Nanobody designs against Replication protein A

The target was Replication protein A from Bacilli.

Target sequence: MNDIREANIEDTKPNQPNHTDHLQKQSDEEALKHLELQEMPEDTKRYMNNFSAKEIQIIKSVILKAKRSFNDLYGEVYMLEDMDDELFTVLKRFKGIMVKKQEKLENMQGYLMRSILSELEEMRSTNMRRKNFENSPLNVFKS

Starting nanobody sequence: QVQLVESGGGLVQPGRSLRLSCAASGYDVEDLFHAWYRQAPGKQRELVASISLRGNTNYADSVKGRFTISRDNGKNTVYLQMNSLKPEDTAVYYCNVPGTDYWGQGTQVTVSS

In silico complex, binder last:
């Protein structure tokens, strides 16, 4: 079968990668995932390995935008390490929904963004309630 | 493509009210935080009001009790209700998604006798 319009196919080599090329591409993807995940906190990083390198790039972008938007809105300086549990929880739930709906991550970025921002607001609300109790006259554990 | 379009500005007398609208396209307003900024001639742009996903709001001290930020998810629009307007409220008002480059073109509010 001819792969091209030209009459002389003897000059055309098969464009099929060999086994060595396949192994190199797998190794390159794992190296890329490692680089993309360097700045992610521990539990979040571990879970993000369940995604492809391209998906990790998208998730990372959404996480960083969400963190910046959240800190800017509230005048806060939370670091990624401060929100590891929240990010892990969101991503685990998000992966389940994405698989169940058979949706591409590219089409669910808004949902992911909303999920992260909502979880960060809950984290802040919980922190504010704990801080208010620690400083209140009702806190009998003050020295 | 993300786009924010402000409207509702104009010339009004002191003590009157205006309602600014920020119509969003390319995303759902329920998914992001929103803020209103303003910039008077010769001054730096300043935060006026902000609203979170849960509806938590913050206001500049100069507008507290007079301005109210809100949103209507059905119309994909964020509002700024401006009551008891003063000449010092004269500025171009901008809608923004905090922490991003998503800004509207601005709408002029002029409060003058």
């Amino acid at each position: 079968m001819n792969d091209i319009r030209e009459a002389n196919i003897e000059d055309t080599k098969p464009n099929q990668p060999n086994h060595t090329d396949h192994l190199q591409k797998q190794s390159d993807e794992e190296a890329l995932k490692h680089l993309e995940l360097q700045e992610m906190p521990e539990d979040t990083k571990r879970y993000m390995n369940n995604f492809s390198a391209k998906e990790i790039q998208i998730i990372k972008s959404v996480i960083l935008k969400a963190k910046r938007s959240f800190n800017d809105l509230y005048g806060e300086v939370y670091m990624l390490e401060d929100m590891d549990d929240e990010l892990f929880t969101v991503l685990k739930r998000f992966k389940g929904i994405m698989v169940k709906k058979q949706e591409k991550l590219e089409n669910m970025q808004g949902y992911l963004m909303r999920s992260i921002l909502s979880e960060l607001e809950e984290m802040r609300s919980t922190n504010m309630r704990r801080k208010n109790f620690e400083n209140s006259p009702l806190n009998v554990f003050k020295s | 493509q993300v786009q924010l379009v402000e409207s509702g500005g104009g010339l009004v007398q002191p003590g009157r009210s205006l309602r600014l609208s920020c119509a969003a396209s390319g995303y759902d307003v329920e998914d992001l935080f929103h803020a209103w900024y303003r910039q008077a001639p010769g001054k730096q742009r300043e935060l006026v009001a902000s609203i979170s996903l849960r509806g938590n709001t913050n206001y500049a001290d100069s507008v507290k009790g007079r301005f109210t930020i809100s949103r209507d998810n059905g119309k994909n629009t964020v509002y700024l209700q401006m009551n008891s307007l003063k000449p010092e409220d004269t500025a171009v008002y901008y809608c923004n998604v905090p922490g991003t480059d998503y800004w509207g073109q601005g709408t002029q509010v002029t409060v003058s006798s």

Every structure and every effect on binding described here was predicted by computation, not measured.

Design 1. The edit Gly99Gln, in the binder's CDR3 (numbering is sequential along each chain), was predicted to be highly detrimental to binding. In the starting design, the backbone of Gly99 had formed hydrogen bonds with target Arg68 and Asp72. The glutamine variant could not be placed reliably on the target, perhaps because a long polar side chain did not fit where the loop approached so closely. The starting design remained the parent sequence, the best so far and the basis for the next edit.

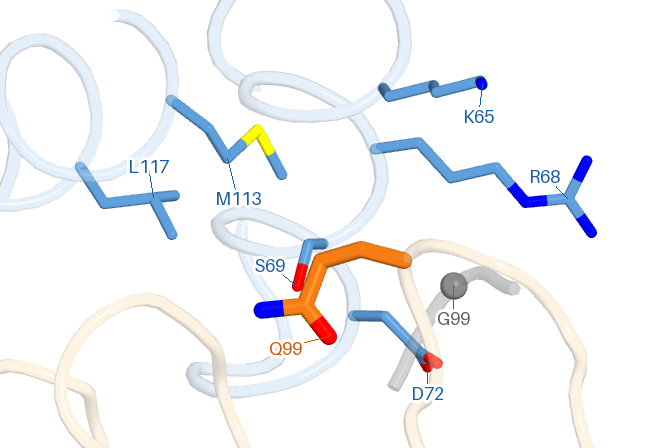
Gly99Gln is overlaid on the parent pose near target Lys65, Arg68, Ser69 and Asp72, with the old side chain gray, the new one orange and target residues blue. These views use one predicted model apiece and draw its polar contacts as dashes; some don't hold up in repeat predictions, and the text doesn't count them.

Design 2. For the Gly99Asn variant, the computed result was a large loss of binding relative to the parent sequence. Asparagine carries the same amide as glutamine on a shorter stem, yet it too gave no dependable binding geometry in place of glycine's backbone hydrogen bonds. Shortening the side chain by one carbon was apparently not enough.

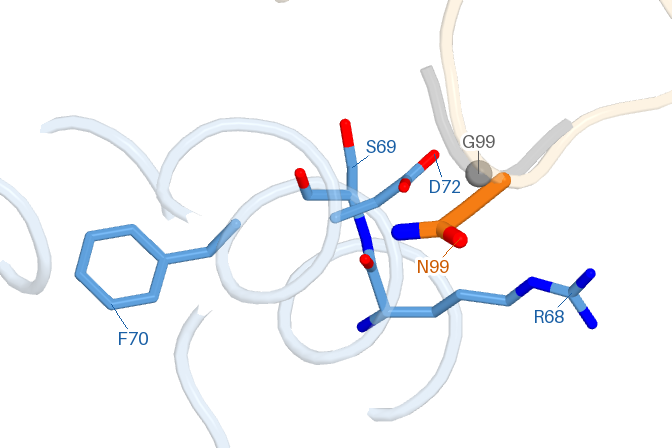
Gly99Asn is overlaid on the parent pose beside target Arg68, Ser69, Phe70 and Asp72.

Design 3. The prediction classed Gly99Asp as strongly affinity-reducing. A carboxylate might in principle have paired with target Arg68, but glycine's other partner, target Asp72, was itself acidic, and no settled complex emerged. Since the neutral amides had also fared badly, size or polarity seemed a likelier common cause than charge alone.

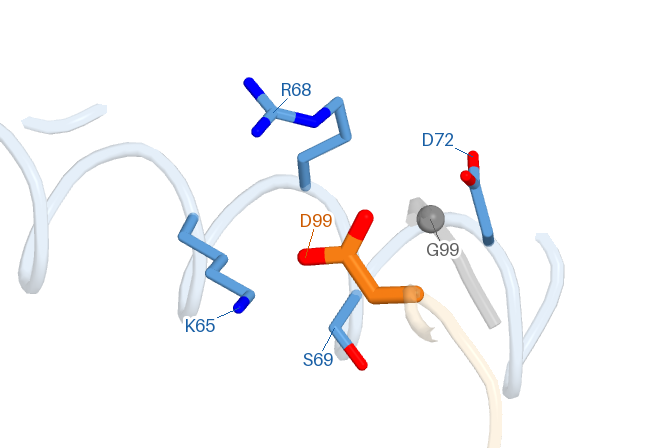
Gly99Asp is shown with target Lys65, Arg68, Ser69 and Asp72.

Design 4. The Ser50Phe variant, edited in CDR2, was expected to bind far less avidly than the parent sequence. Ser50 had only grazed target Leu73. Although a phenyl ring is chemically a good partner for leucine, the variant had no well-defined position on the target, which suggested that there was too little room for a ring.

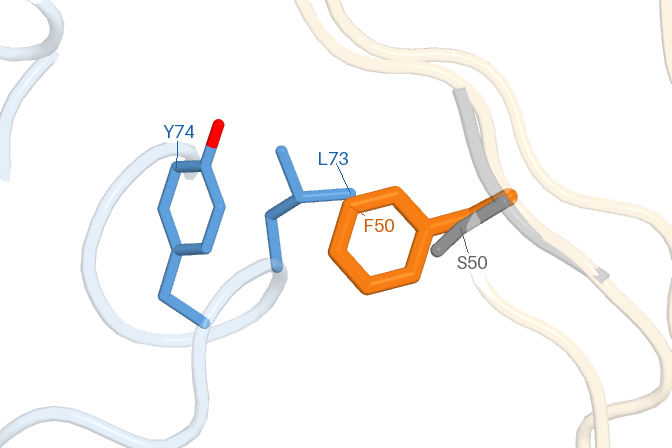
Ser50Phe is superimposed on the parent pose next to target Leu73 and Tyr74.

Design 5. In the model, Gly55Leu appeared to leave the binder no better or worse at binding the target. Neither glycine nor leucine at this CDR2 position made lasting contact with the target, so the added hydrophobic surface presumably had nothing to bury itself against. The edit was not kept.

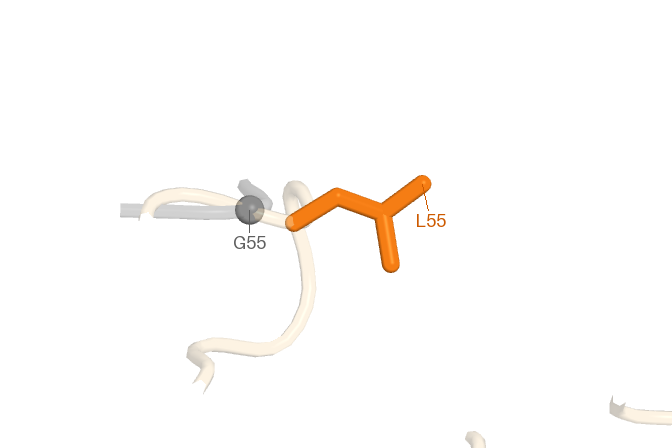
Gly55Leu is shown with no target residue near enough to be drawn.

Design 6. With Ser50Tyr in place, predicted binding fell. Serine's marginal contact with target Leu73 again gave way to an uncertain arrangement of the two proteins. The loss was less severe than with phenylalanine, for reasons the contacts did not reveal, but both results argued against aromatic bulk here.

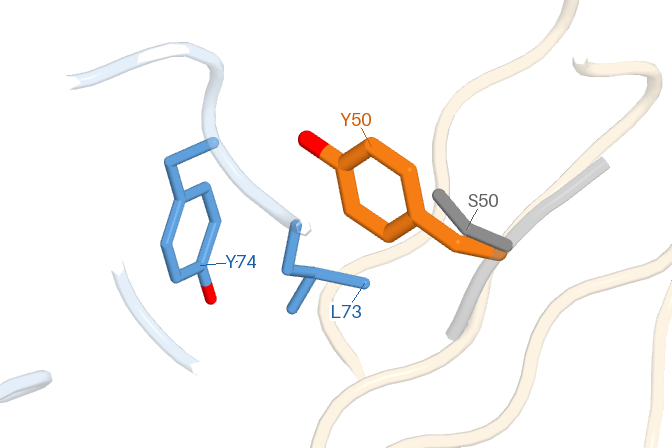
Ser50Tyr is shown beside target Leu73 and Tyr74.

Design 7. For binding to the target, the CDR1 edit Leu32Tyr was predicted to be highly beneficial. Leucine had rested against target Met113, and tyrosine kept that partner, while binder Pro98 lost its packing against target Asp72. Aromatic rings often associate favorably with the polarizable, sulfur-containing side chain of methionine, so a better-matched contact was a plausible explanation, though the contacts alone did not account for the size of the gain. This variant became the parent sequence.

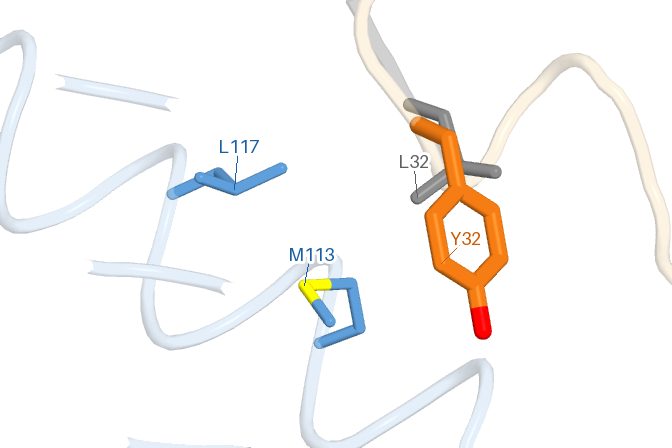
Leu32Tyr is shown with target Met113 and Leu117.

Design 8. When binding was computed for the Leu53Ile variant, the result was approximate parity with the parent sequence. Both isomers lay against target Arg114 and Leu117, and isoleucine also showed a backbone hydrogen bond to target Glu121, which brought no evident advantage. This CDR2 site seemed to accept either branching pattern in an aliphatic side chain of this size. Leucine was retained.

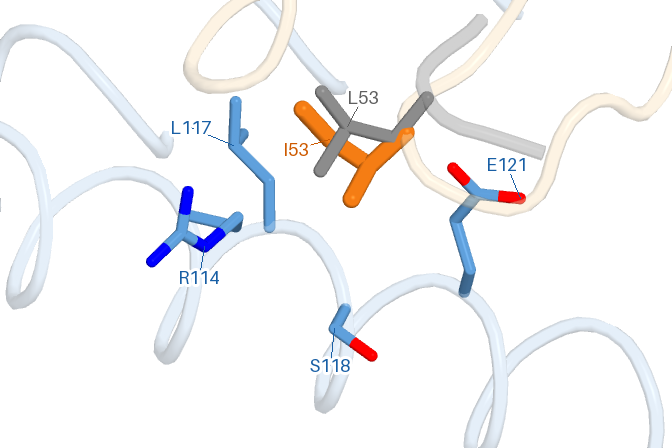
Leu53Ile is shown among target Arg114, Leu117, Ser118 and Glu121.

Design 9. The edit Phe33Arg was classed by the model as strongly affinity-reducing. From CDR1, Phe33 had nestled among target Ser69, Phe70, Leu73, Leu117 and Glu121, bridging two helical stretches. With arginine, no reliable complex was found. The edit probably removed a central hydrophobic anchor and put a charge, which is costly to strip of water, in a largely nonpolar site.

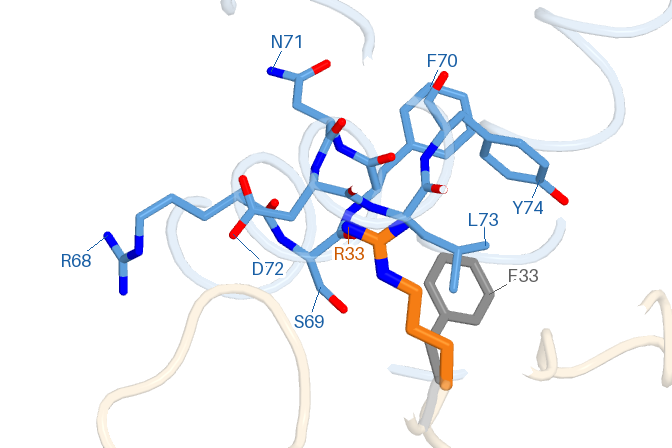
Phe33Arg is overlaid on the parent pose near target Ser69, Phe70, Asp72 and Leu73.

Design 10. The Asn56Arg variant was predicted to bind much less avidly than the parent sequence. Asn56, in CDR2, had brushed target Tyr74 and Glu121, whereas arginine kept only a faint contact with Tyr74 and formed no salt bridge with the glutamate. So small a change in contacts did not explain so large a loss, although arginine's length or positive charge may have been unwelcome.

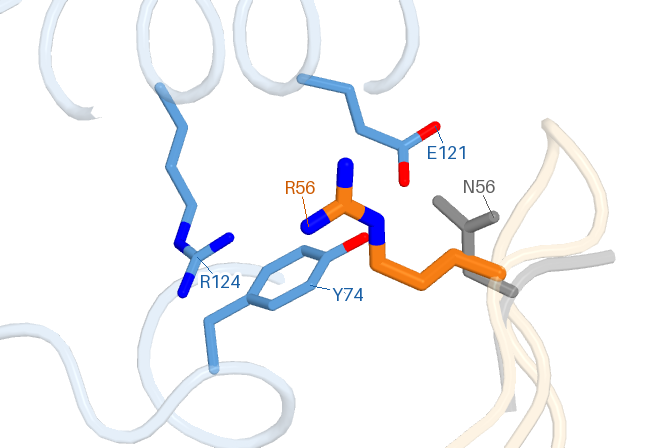
Asn56Arg is shown with target Tyr74, Glu121 and Arg124.

Design 11. In the model, Phe33Gln appeared to leave the binder far worse at binding the target. The ring's packing around target Phe70, Leu73 and Leu117 was replaced by no consistent mode of association. Because glutamine is uncharged, the result suggested that losing the ring was damaging even when no charge was introduced.

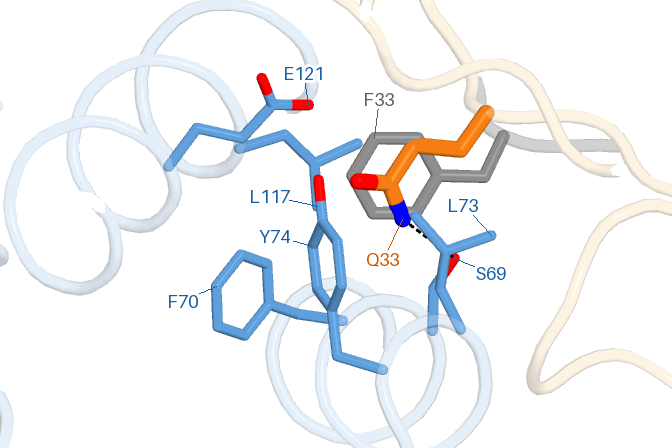
Phe33Gln is shown among target Ser69, Phe70, Leu73, Tyr74, Leu117 and Glu121.

Design 12. With Phe33Leu in place, computed binding fell sharply. Leucine still reached target Leu73 and Leu117, but no longer Ser69, Phe70 or Glu121. Elsewhere, binder Pro98 gained packing against target Leu73, and binder Ser52 lost its hydrogen bond to target Glu121. Hydrophobicity alone thus seemed insufficient at position 33, where the broad, flat ring probably filled space that leucine could not.

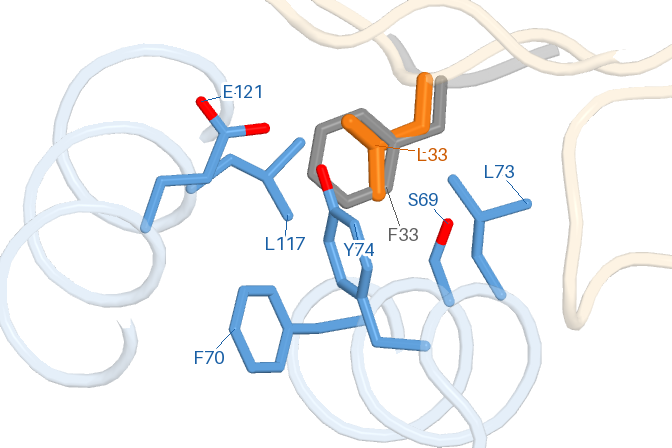
Phe33Leu is shown with target Ser69, Phe70, Leu73, Tyr74, Leu117 and Glu121.

Design 13. The CDR2 edit Ile51Pro was predicted to be severely detrimental to binding. Ile51 had made only glancing contact with target Leu73, yet the proline variant could not be positioned with any certainty. Proline restricts the backbone and lacks an amide hydrogen, so the damage more likely arose within the binder, through distortion of the strand leading into the loop.

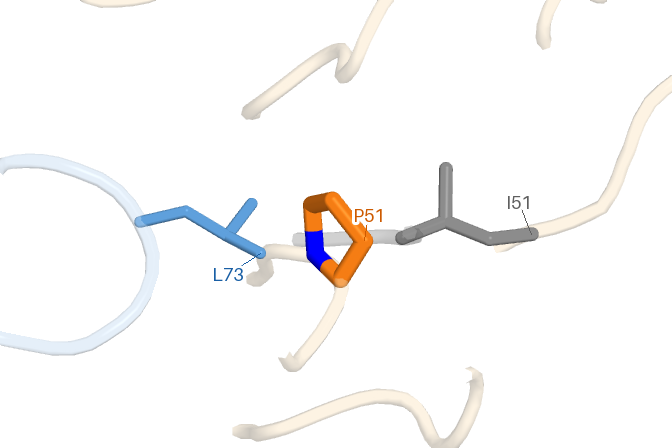
Ile51Pro is superimposed on the parent pose beside target Leu73.

Design 14. For the Gly99Ala variant, the modelled result was a gain in binding over the parent sequence. Glycine's backbone hydrogen bonds to target Arg68 and Asp72 gave way to packing against target Lys65 and Arg68, and binder Ser52 gained contact with target Leu73. Lysine and arginine have hydrocarbon stems beneath their charged tips, and a methyl group could plausibly lie against these where the larger, polar side chains had not fitted. The edit joined Leu32Tyr in the parent sequence.

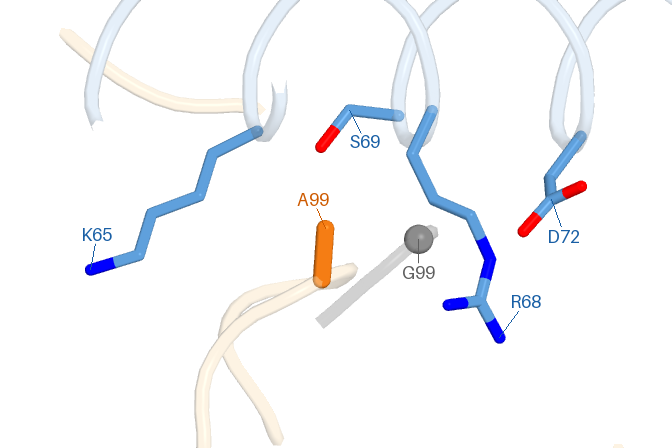
Gly99Ala is shown beside target Lys65, Arg68, Ser69 and Asp72.

Design 15. The prediction classed Asn56Asp as affinity-enhancing. In the current parent sequence, Asn56 lay against target Tyr74 and was hydrogen-bonded to it, and aspartate preserved both interactions, despite bringing its negative charge close to target Glu121. Binder Arg54 gained a salt bridge with that glutamate while binder Ser52 lost its hydrogen bond to it, and binder Asn58 gained packing against target Leu73. A charged acceptor for the tyrosine hydroxyl, together with these rearrangements, may have outweighed the repulsion. The edit was carried forward.

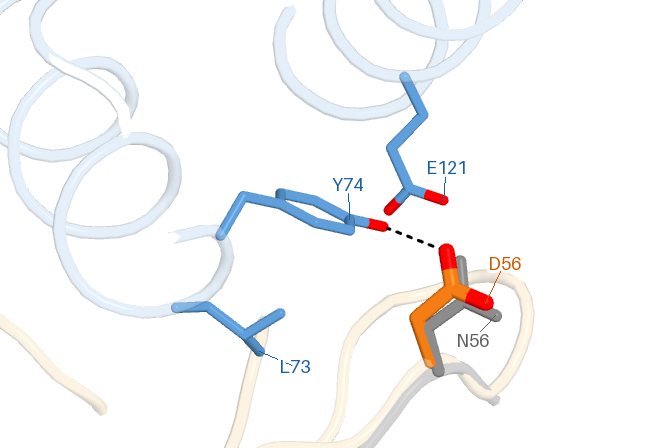
Asn56Asp is shown with target Leu73, Tyr74 and Glu121.

Design 16. The Ser52Asn variant was expected to bind far less avidly than the parent sequence. Serine had fitted against target Leu73 and Tyr74, with a hydrogen bond to the latter. Asparagine kept that bond, added one to target Glu121 and shifted its packing there. However, binder Leu53 and Arg54 lost their backbone hydrogen bonds to Glu121, and Arg54 lost its salt bridge with target Glu122. The larger side chain seemed to engage Glu121 at its neighbors' expense, and serine was retained.

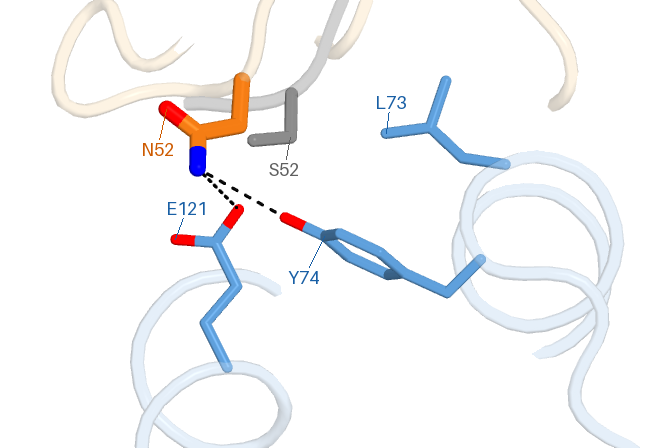
Ser52Asn is shown next to target Leu73, Tyr74 and Glu121.

The best design overall was design 15, which combined Leu32Tyr, Gly99Ala and Asn56Asp. It was predicted to bind far better than the starting nanobody, and its interface was modelled with confidence.

Final sequence: QVQLVESGGGLVQPGRSLRLSCAASGYDVEDYFHAWYRQAPGKQRELVASISLRGDTNYADSVKGRFTISRDNGKNTVYLQMNSLKPEDTAVYYCNVPATDYWGQGTQVTVSS

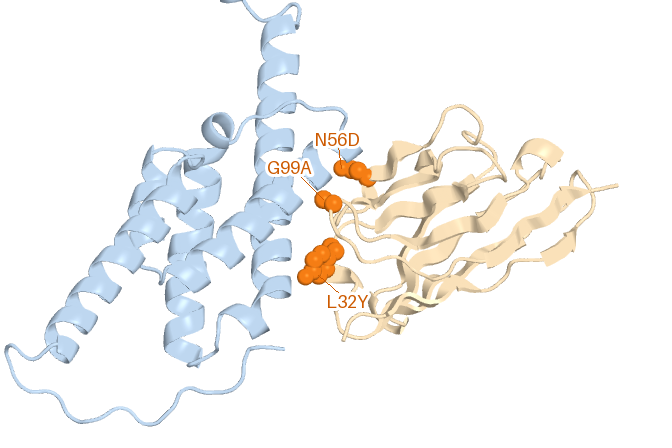
The whole final complex is shown with the target pale blue, the binder pale orange and the side chains that differ from the start as orange spheres.

The predictions favored a binder that met this helical surface with aromatic side chains in CDR1. Binder Tyr32, the source of the largest predicted gain, lay against target Gly110 and Met113. Binder Phe33 covered the patch around target Phe70, Leu73, Tyr74 and Leu117, where arginine, glutamine and even leucine were poor substitutes. Beside them, binder Asp31, which was never edited, formed a salt bridge with target Arg114.

In CDR2, the favored arrangement had a small serine at position 52, leucine or isoleucine at 53 against target Arg114 and Leu117, and aspartate at 56 hydrogen-bonded to target Tyr74. It left the backbone of binder residues 53 and 54 free to bond with target Glu121, while the side chain of binder Arg54 paired with target Glu121 and Glu122. In CDR3, the backbone of Pro98 bonded to target Ser69, and alanine was preferred at 99, against target Lys65 and Arg68.

The predictions disfavored aromatic rings at binder position 50, proline at 51, asparagine at 52, arginine at 56, and amide or acidic side chains at 99, while leucine at 55 offered nothing. Where the loops ran close to the target, the favored side chains were those that appeared to fit the available space while preserving most of their neighbors' contacts.